The site on this receptor protein-tyrosine kinase from Protostomia poses a mixed chemical problem. Aromatic and aliphatic side chains lie among lysines, arginines and exposed backbone, so a binder has to cover greasy surface without stranding polar groups. The binder here is a 126-residue nanobody. Every structure and binding effect described below is a computational prediction, not a measurement.

Target sequence: MVHGDLADLLRRNNPVMRSSDRDITLEKTDLIDISLQIANGMTYLTSKHFVHRDLATRNCLVGEGFVVKISDFGMARNVYTCDYYRIGRSRMLPVLWMSPESMKYGRFTTESDIWAFGVVLWEIFSYGRQPYYGIDTTWCLKFRELQ

Starting nanobody: EVQLVESGGGLVQAGDSLRLSCTASGRDSDYALVAWFRQAPGKEREFVSVIFQIRGYADYADSVRGRFSISADSAKNTVYLQMNSLKPEDTAVYYCAVPGDDSDGWWREKSFYDHWGQGTQVTVSS

Here is the predicted structure of the unmutated complex.
Amino acid sequence: MVHGDLADLLRRNNPVMRSSDRDITLEKTDLIDISLQIANGMTYLTSKHFVHRDLATRNCLVGEGFVVKISDFGMARNVYTCDYYRIGRSRMLPVLWMSPESMKYGRFTTESDIWAFGVVLWEIFSYGRQPYYGIDTTWCLKFRELQ
Amino acid sequence: EVQLVESGGGLVQAGDSLRLSCTASGRDSDYALVAWFRQAPGKEREFVSVIFQIRGYADYADSVRGRFSISADSAKNTVYLQMNSLKPEDTAVYYCAVPGDDSDGWWREKSFYDHWGQGTQVTVSS
Repeated sequence: MVHGDLADLLRRNNPVMRSSDRDITLEKTDLIDISLQIANGMTYLTSKHFVHRDLATRNCLVGEGFVVKISDFGMARNVYTCDYYRIGRSRMLPVLWMSPESMKYGRFTTESDIWAFGVVLWEIFSYGRQPYYGIDTTWCLKFRELQ
Repeated sequence: EVQLVESGGGLVQAGDSLRLSCTASGRDSDYALVAWFRQAPGKEREFVSVIFQIRGYADYADSVRGRFSISADSAKNTVYLQMNSLKPEDTAVYYCAVPGDDSDGWWREKSFYDHWGQGTQVTVSS
């Protein structure tokens, strides 16, 4: 997709950056349109009985004309490591996007995807800030310090 | 390797309160997820409570919900279990635990945890 993932697009184009540092301008109407496209994509996936399990702006791709598509999971886990809590070698959980039921029982459903979509709205309208601003991320900060 | 030390147990009467502490030390002692389990005589260890320091998410077994409260002080690598309105059936050895590299299942299950403290005895007399 020509604009890459949505998380990066939002962060590069936060209006607090100087205009010469931004590559495009994202107006409120653009953010609303992006949100509606993701909602439509979720409606389609739900109609196919598909549960995504990792809905987040890092897993949305943006093409020409700001066409937004929900992508399959995979490569985002290797790039956005601070968005996941790692359990062992193979389990990486997007805890900040997970519903209360997913947190409690480890189960992912259409309802947990709807919860994650609410978190995606937060991401969109905060220009890609991590959810629950001010929560202690010491485990992630220690990882970065060791690098 | 992580070392977990529980403290704060003792003998109390029904209706009393106690606060247990679990202090983590050693390599990689900065755990975001810490749980409390308890084991009454002749019984298997059972889930009591869990905290994710991320989000401040906490969960409790139904038998303690509303009476127990879990909290954390990440600066001290310490997790607390505040136990109010204690009952004789709360008598047990209380253990704190953290998951290991190859944990399986989910965090309400004892099999999810690889590292356990030595335990602290709580005895509630009627």

Residues are numbered sequentially along each chain, not by an antibody scheme. Each step makes one or more replacements in the incumbent, the best design so far, and is compared with it.

## Step 1: I54P/D101E

Binder I54, in CDR2, rests on target I135 and W139, while D101, in CDR3, only grazes target G88 and R89. The I54P/D101E variant is predicted to bind more tightly than the starting design, and it becomes the incumbent.

P54 lies against target Y85 and W139. E101 packs on target R89, and their backbones form a hydrogen bond. Binder R55 trades its contact with target I135 for one with M103 and a hydrogen bond to Y132. Glutamate's extra reach may suit the arginine, but neither replacement is tested alone.

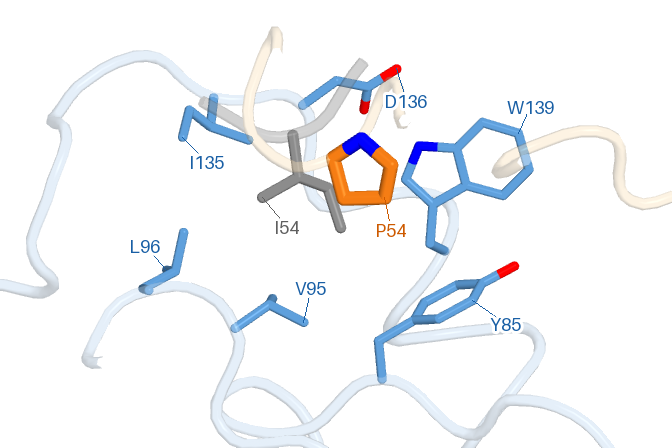
I54P near target Y85, I135 and W139, with the old side chain gray, the new one orange and target residues blue. Dashes in these pictures mark polar contacts in a single prediction; the description keeps to bonds found in a majority of the models.

## Step 2: Y31D/F52Y/G105K

Binder Y31 in CDR1 brushes target W139, F52 in CDR2 covers target Y85, V95 and M103, and the backbone of G105 in CDR3 hydrogen-bonds to target R91. The predicted effect on binding is downward, and the incumbent stays.

The pose shifts. Y52 hydrogen-bonds to the backbone of target Y85 and R86 but leaves M103, while D31 and K105 make only glancing contact. The bond to R91 goes, as do binder R55's bonds to target V95 and Y132. The new hydroxyl may favor a position that costs more than it gains, and a lysine beside R91 could add repulsion.

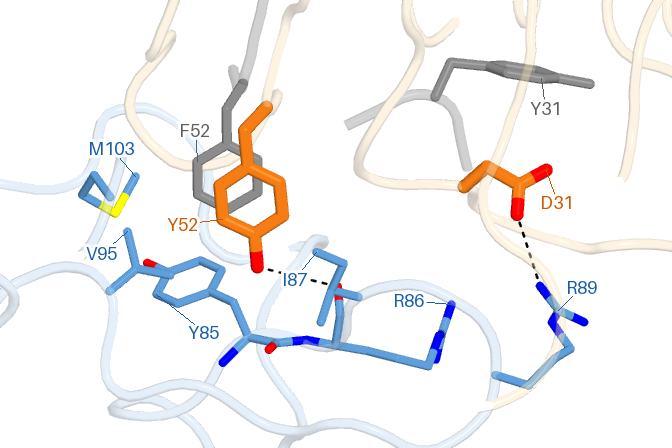
F52Y and Y31D with target Y85, R86, I87 and V95.

## Step 3: S29A

Binder S29, in CDR1, is at the edge of the interface, just reaching target K142. S29A is a probable improvement in modelled binding and is carried forward.

The backbone of A29 now hydrogen-bonds to target K142, while binder D30 comes off target W139. Since the new bond uses the main chain, alanine probably acts through the shape of the loop.

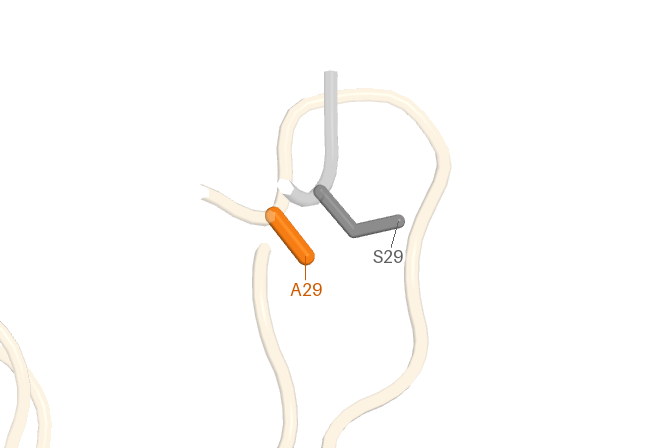
S29A, with no target residue close enough to be drawn.

## Step 4: Y31H/F52I

Binder Y31 still skims target W139, and F52 still covers target Y85, V95 and M103. With Y31H/F52I, the nanobody is predicted to bind much more loosely, so the incumbent holds.

The pose moves again. H31 finds no lasting partner, and I52 touches target Y85 and I87 but neither V95 nor M103. Binder A32 loses its packing on target Y85 and W139. Isoleucine branches close to the backbone and may fit poorly here, although the loss of Y31 could matter as much.

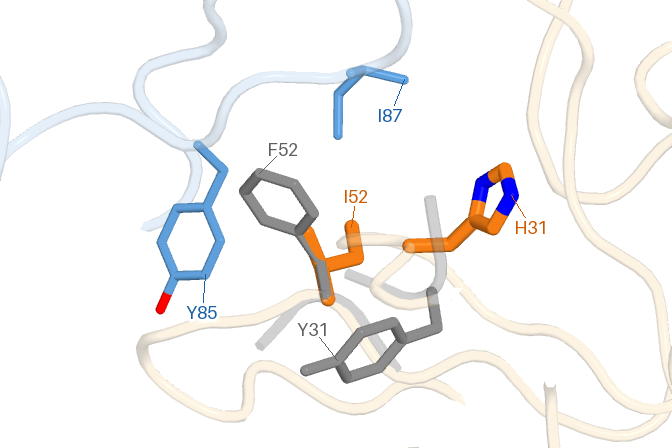
F52I and Y31H near target Y85 and I87, with the old binder laid onto the new pose.

## Step 5: W106L/W107M

In CDR3, binder W106 packs against target L93, M98, M103, Y105 and G106 and hydrogen-bonds to the backbone of M103 and K104. Its neighbor W107 leans on target M103. Predicted affinity for W106L/W107M is severely compromised, and the pair is dropped.

The model cannot place this variant reliably. Leucine and methionine are hydrophobic, but they lack tryptophan's broad ring and its NH donor, which this patch probably calls for.

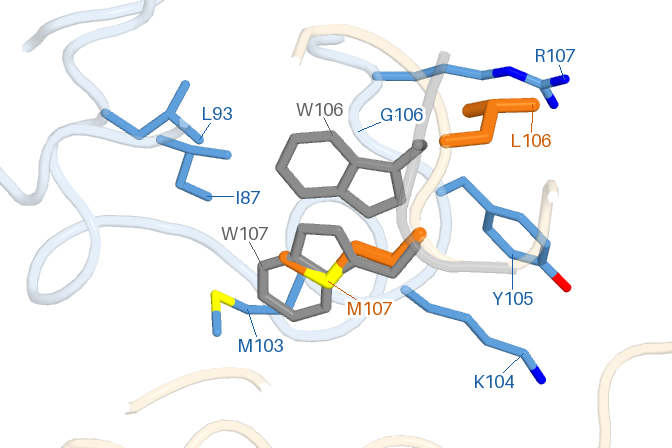
W106L and W107M laid onto the earlier design's pose, near target L93, M103, K104 and Y105.

## Step 6: F52L/P54I/R108Y

Binder F52 contacts target Y85, V95 and M103, P54 now touches only target W139, and R108 in CDR3 holds a positive charge close to target K104. This variant is expected to bind more tightly than the incumbent, and it takes over.

L52 keeps Y85 and V95, and the restored I54 spans Y85 and W139. Y108 packs on target K104, which also gains a salt bridge with binder D59. Binder L33 settles on target Y85, and W107 hydrogen-bonds to the backbone of target M103. Relief of repulsion at K104 is a plausible reason, though the replacements share the credit.

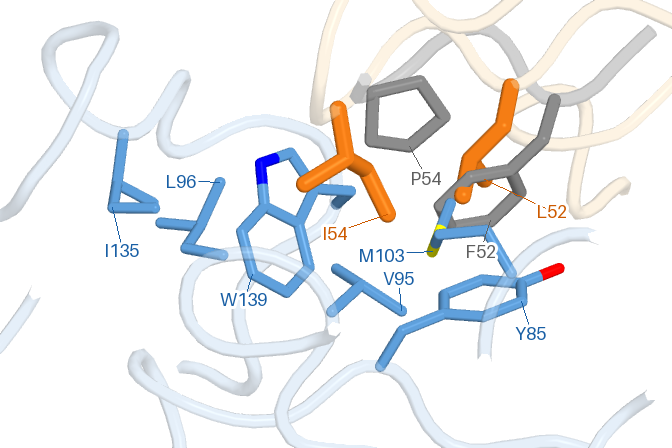
P54I and F52L among target Y85, V95, M103 and W139.

## Step 7: D104N/W106L

Binder D104, in CDR3, has only a faint contact with target R91, whereas W106 retains its packing and backbone bonds around target M103. Predicted binding heads sharply downward, leaving the incumbent in place.

No dependable pose emerges, even with W107 intact. W106L is common to this step and step 5, which points to that tryptophan as an anchor. Losing a negative charge near R91 may also contribute.

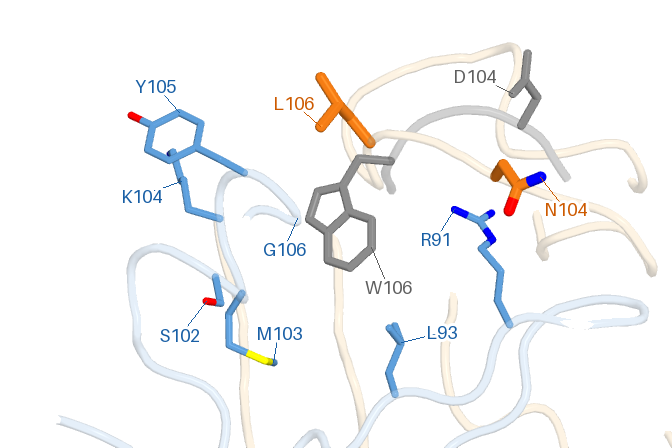
W106L and D104N laid onto the earlier design's pose, near target R91, L93, M103 and Y105.

## Step 8: D30P

Binder D30, in CDR1, lightly touches target Y85. For predicted binding, D30P is probably a wash, and it is not adopted.

P30 packs on target W139 and K142. The loop evidently accommodates proline, but the contacts do not explain why the added packing brings no gain.

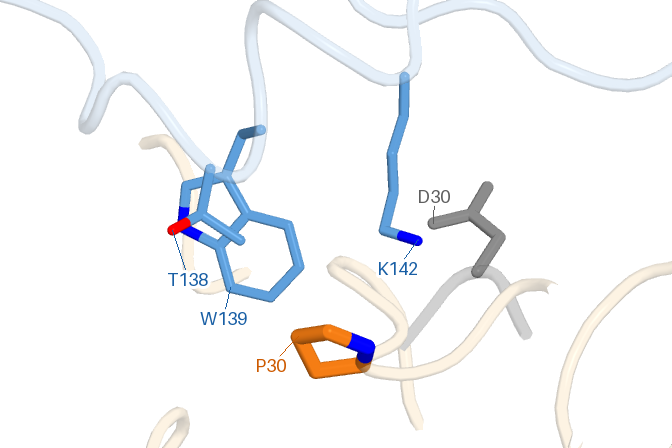
D30P near target T138, W139 and K142, with the old binder laid onto the new pose.

## Step 9: R55L/G56Y

In CDR2, binder R55 hydrogen-bonds to the backbone of target V95 and M98 and lies along L96, M103 and Y132. Binder G56 has no consistent partner. The R55L/G56Y nanobody is expected to bind far more loosely and is set aside.

L55 packs on target V95 and L96, but its side chain cannot donate hydrogen bonds. Y56 adds no stable contact, and binder L52 loses target V95. The site likely needs arginine's length and polar tip, although replacing glycine could also strain the loop.

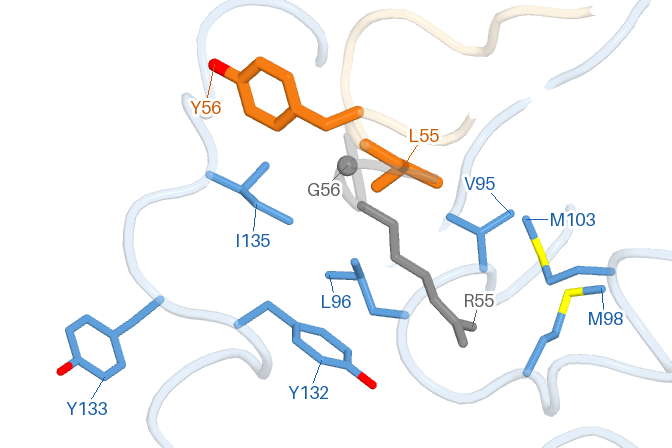
R55L and G56Y with target V95, L96, M98 and Y132.

## Step 10: D30Q/E101D/Y108D

Binder D30 grazes target Y85, E101 packs on target R89, and Y108 packs on target K104. Predicted affinity is compromised, and the incumbent remains.

Q30 merely brushes target K142 and L146, D101 returns to skimming G88 and R89, and D108 makes no persistent contact despite a charge opposite to that of K104. Aspartate may be too short at both CDR3 positions to lie along these long basic side chains.

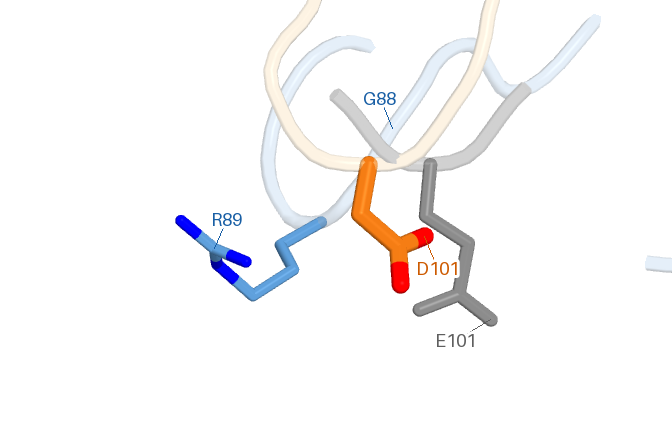
E101D beside target G88 and R89.

## Step 11: L33N/G105F/Y108I

Binder L33 in CDR1 rests on target Y85, the G105 backbone bonds to target R91, and Y108 lies against target K104. This variant is predicted to bind much less tightly than the incumbent and is discarded.

Its placement is too uncertain to read contacts from. Asparagine makes a hydrophobic contact polar, phenylalanine may crowd the turn leading into binder W106, and isoleucine removes the ring beside target K104. Any of these could be responsible.

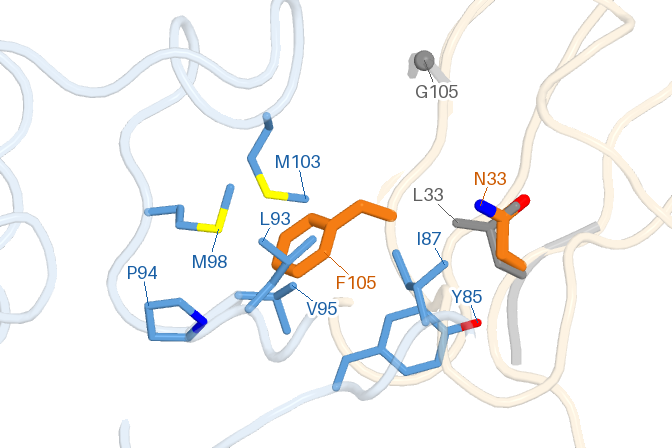
G105F and L33N laid onto the earlier design's pose, near target Y85, I87, L93 and M103.

## Step 12: I54M/Y57F

In CDR2, binder I54 spans target Y85 and W139, and Y57 packs on target M103. Predicted binding moves in neither direction, so the incumbent is kept.

M54 retains both partners and extends to target D83, Y84, V95 and L96, while binder S74 gains a hydrogen bond to target D136. F57 still packs on M103, suggesting that the hydroxyl is dispensable. Methionine's wider reach brings no evident benefit, perhaps because ordering a flexible chain has a cost.

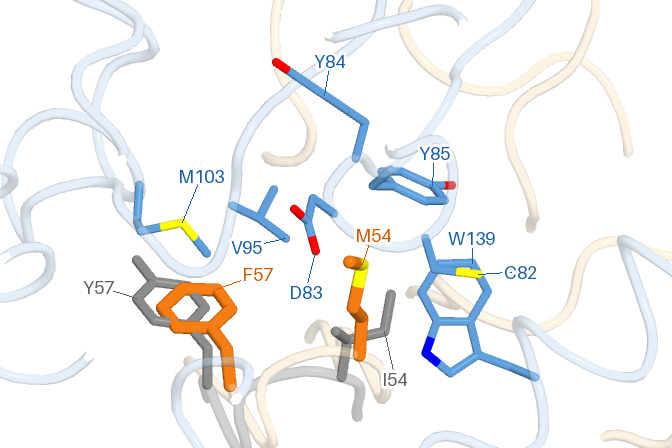
I54M and Y57F with target Y84, Y85, V95, M103 and W139.

## Step 13: R55V/S103N/W107A

Binder R55 bonds to the backbone of target V95 and M98, and S103 in CDR3 sits at the fringe of target I87 and R91. Binder W107 packs on target I87 and M103 and bonds to the latter's backbone. The prediction is a probable large impairment of binding, and nothing is carried forward.

The model offers no trustworthy complex. Two large, well-connected side chains shrink at once, so the loss agrees with steps 5 and 9 without showing which matters more.

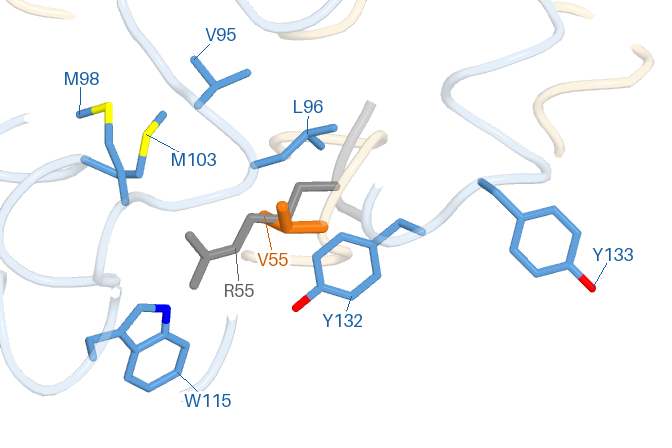
R55V near target V95, L96, M98 and Y132.

## Step 14: A32V/I54F

Binder A32, in CDR1, sits against target Y85, and I54 touches both Y85 and W139. With A32V/I54F, modelled binding is much looser, and the incumbent stands.

V32 reaches both target rings, but F54 keeps only W139. Binder S74 gains a backbone hydrogen bond to target K142, yet L52 loses target V95, and R55 loses its M98 bond and M103 packing. The added bulk probably pushes CDR2 out of position.

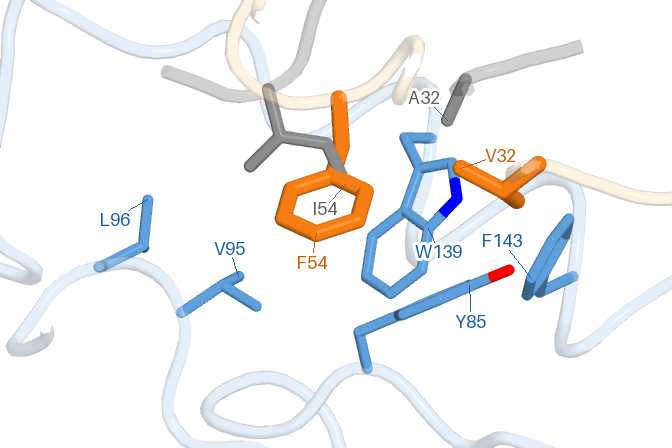
I54F and A32V with target Y85, V95 and W139.

## Step 15: L33A/I54V/Y57Q

Binder L33 packs on target Y85, I54 on Y85 and W139, and Y57 on target M103. Computed affinity is heavily compromised, and the variant is not kept.

There is no credible pose to inspect. Each replacement removes hydrophobic surface, so together they may leave too little to cover Y85 and M103.

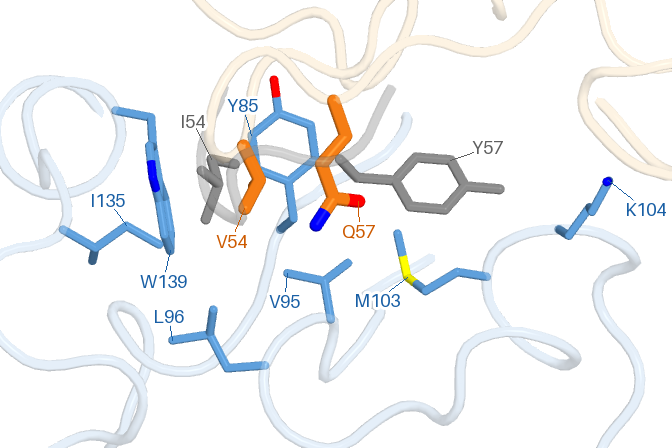
I54V and Y57Q near target Y85, M103, K104 and W139.

## The final design

The best design is the incumbent from step 6. It differs from the start by S29A/F52L/D101E/R108Y, with position 54 back at isoleucine. Its interface is modelled with confidence, and it is predicted to bind far better than the starting nanobody.

Final sequence: EVQLVESGGGLVQAGDSLRLSCTASGRDADYALVAWFRQAPGKEREFVSVILQIRGYADYADSVRGRFSISADSAKNTVYLQMNSLKPEDTAVYYCAVPGEDSDGWWYEKSFYDHWGQGTQVTVSS

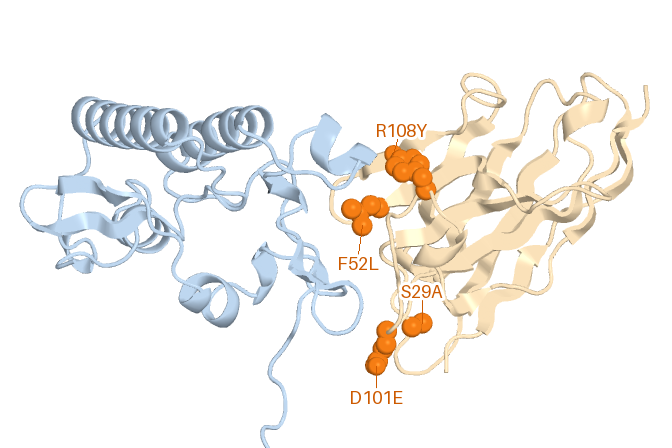
The final complex, with the target pale blue, the binder pale orange and side chains that differ from the start as orange spheres.

## What this target wants

The predictions favor a hydrophobic core held by hydrogen bonds to the target's backbone. Binder W106 and W107 supply broad rings and hydrogen bonds around target M103, and R55 reaches the backbone of target V95 and M98. Every variant altering one of these fares far worse, though always with other replacements present.

Around target Y85, V95 and W139, the predictions favor a small residue at binder position 32 and medium nonpolar side chains at 33, 52 and 54. Leucine suits 52, while 54 accepts isoleucine, proline or methionine. Binder position 57 appears to need a ring against target M103, with or without a hydroxyl.

At the basic rim, the favored binder has E101 along target R89, glycine at 105 beside target R91, and Y108 and D59 at target K104. Alanine at binder position 29 helps, while 30 tolerates proline.

The predictions argue against trimming the anchors, adding bulk at binder positions 32 and 54 together, or placing positive charge near target K104 and R91. An opposite charge or an extra contact is not enough to earn a predicted gain, particularly when the replacement disturbs the core.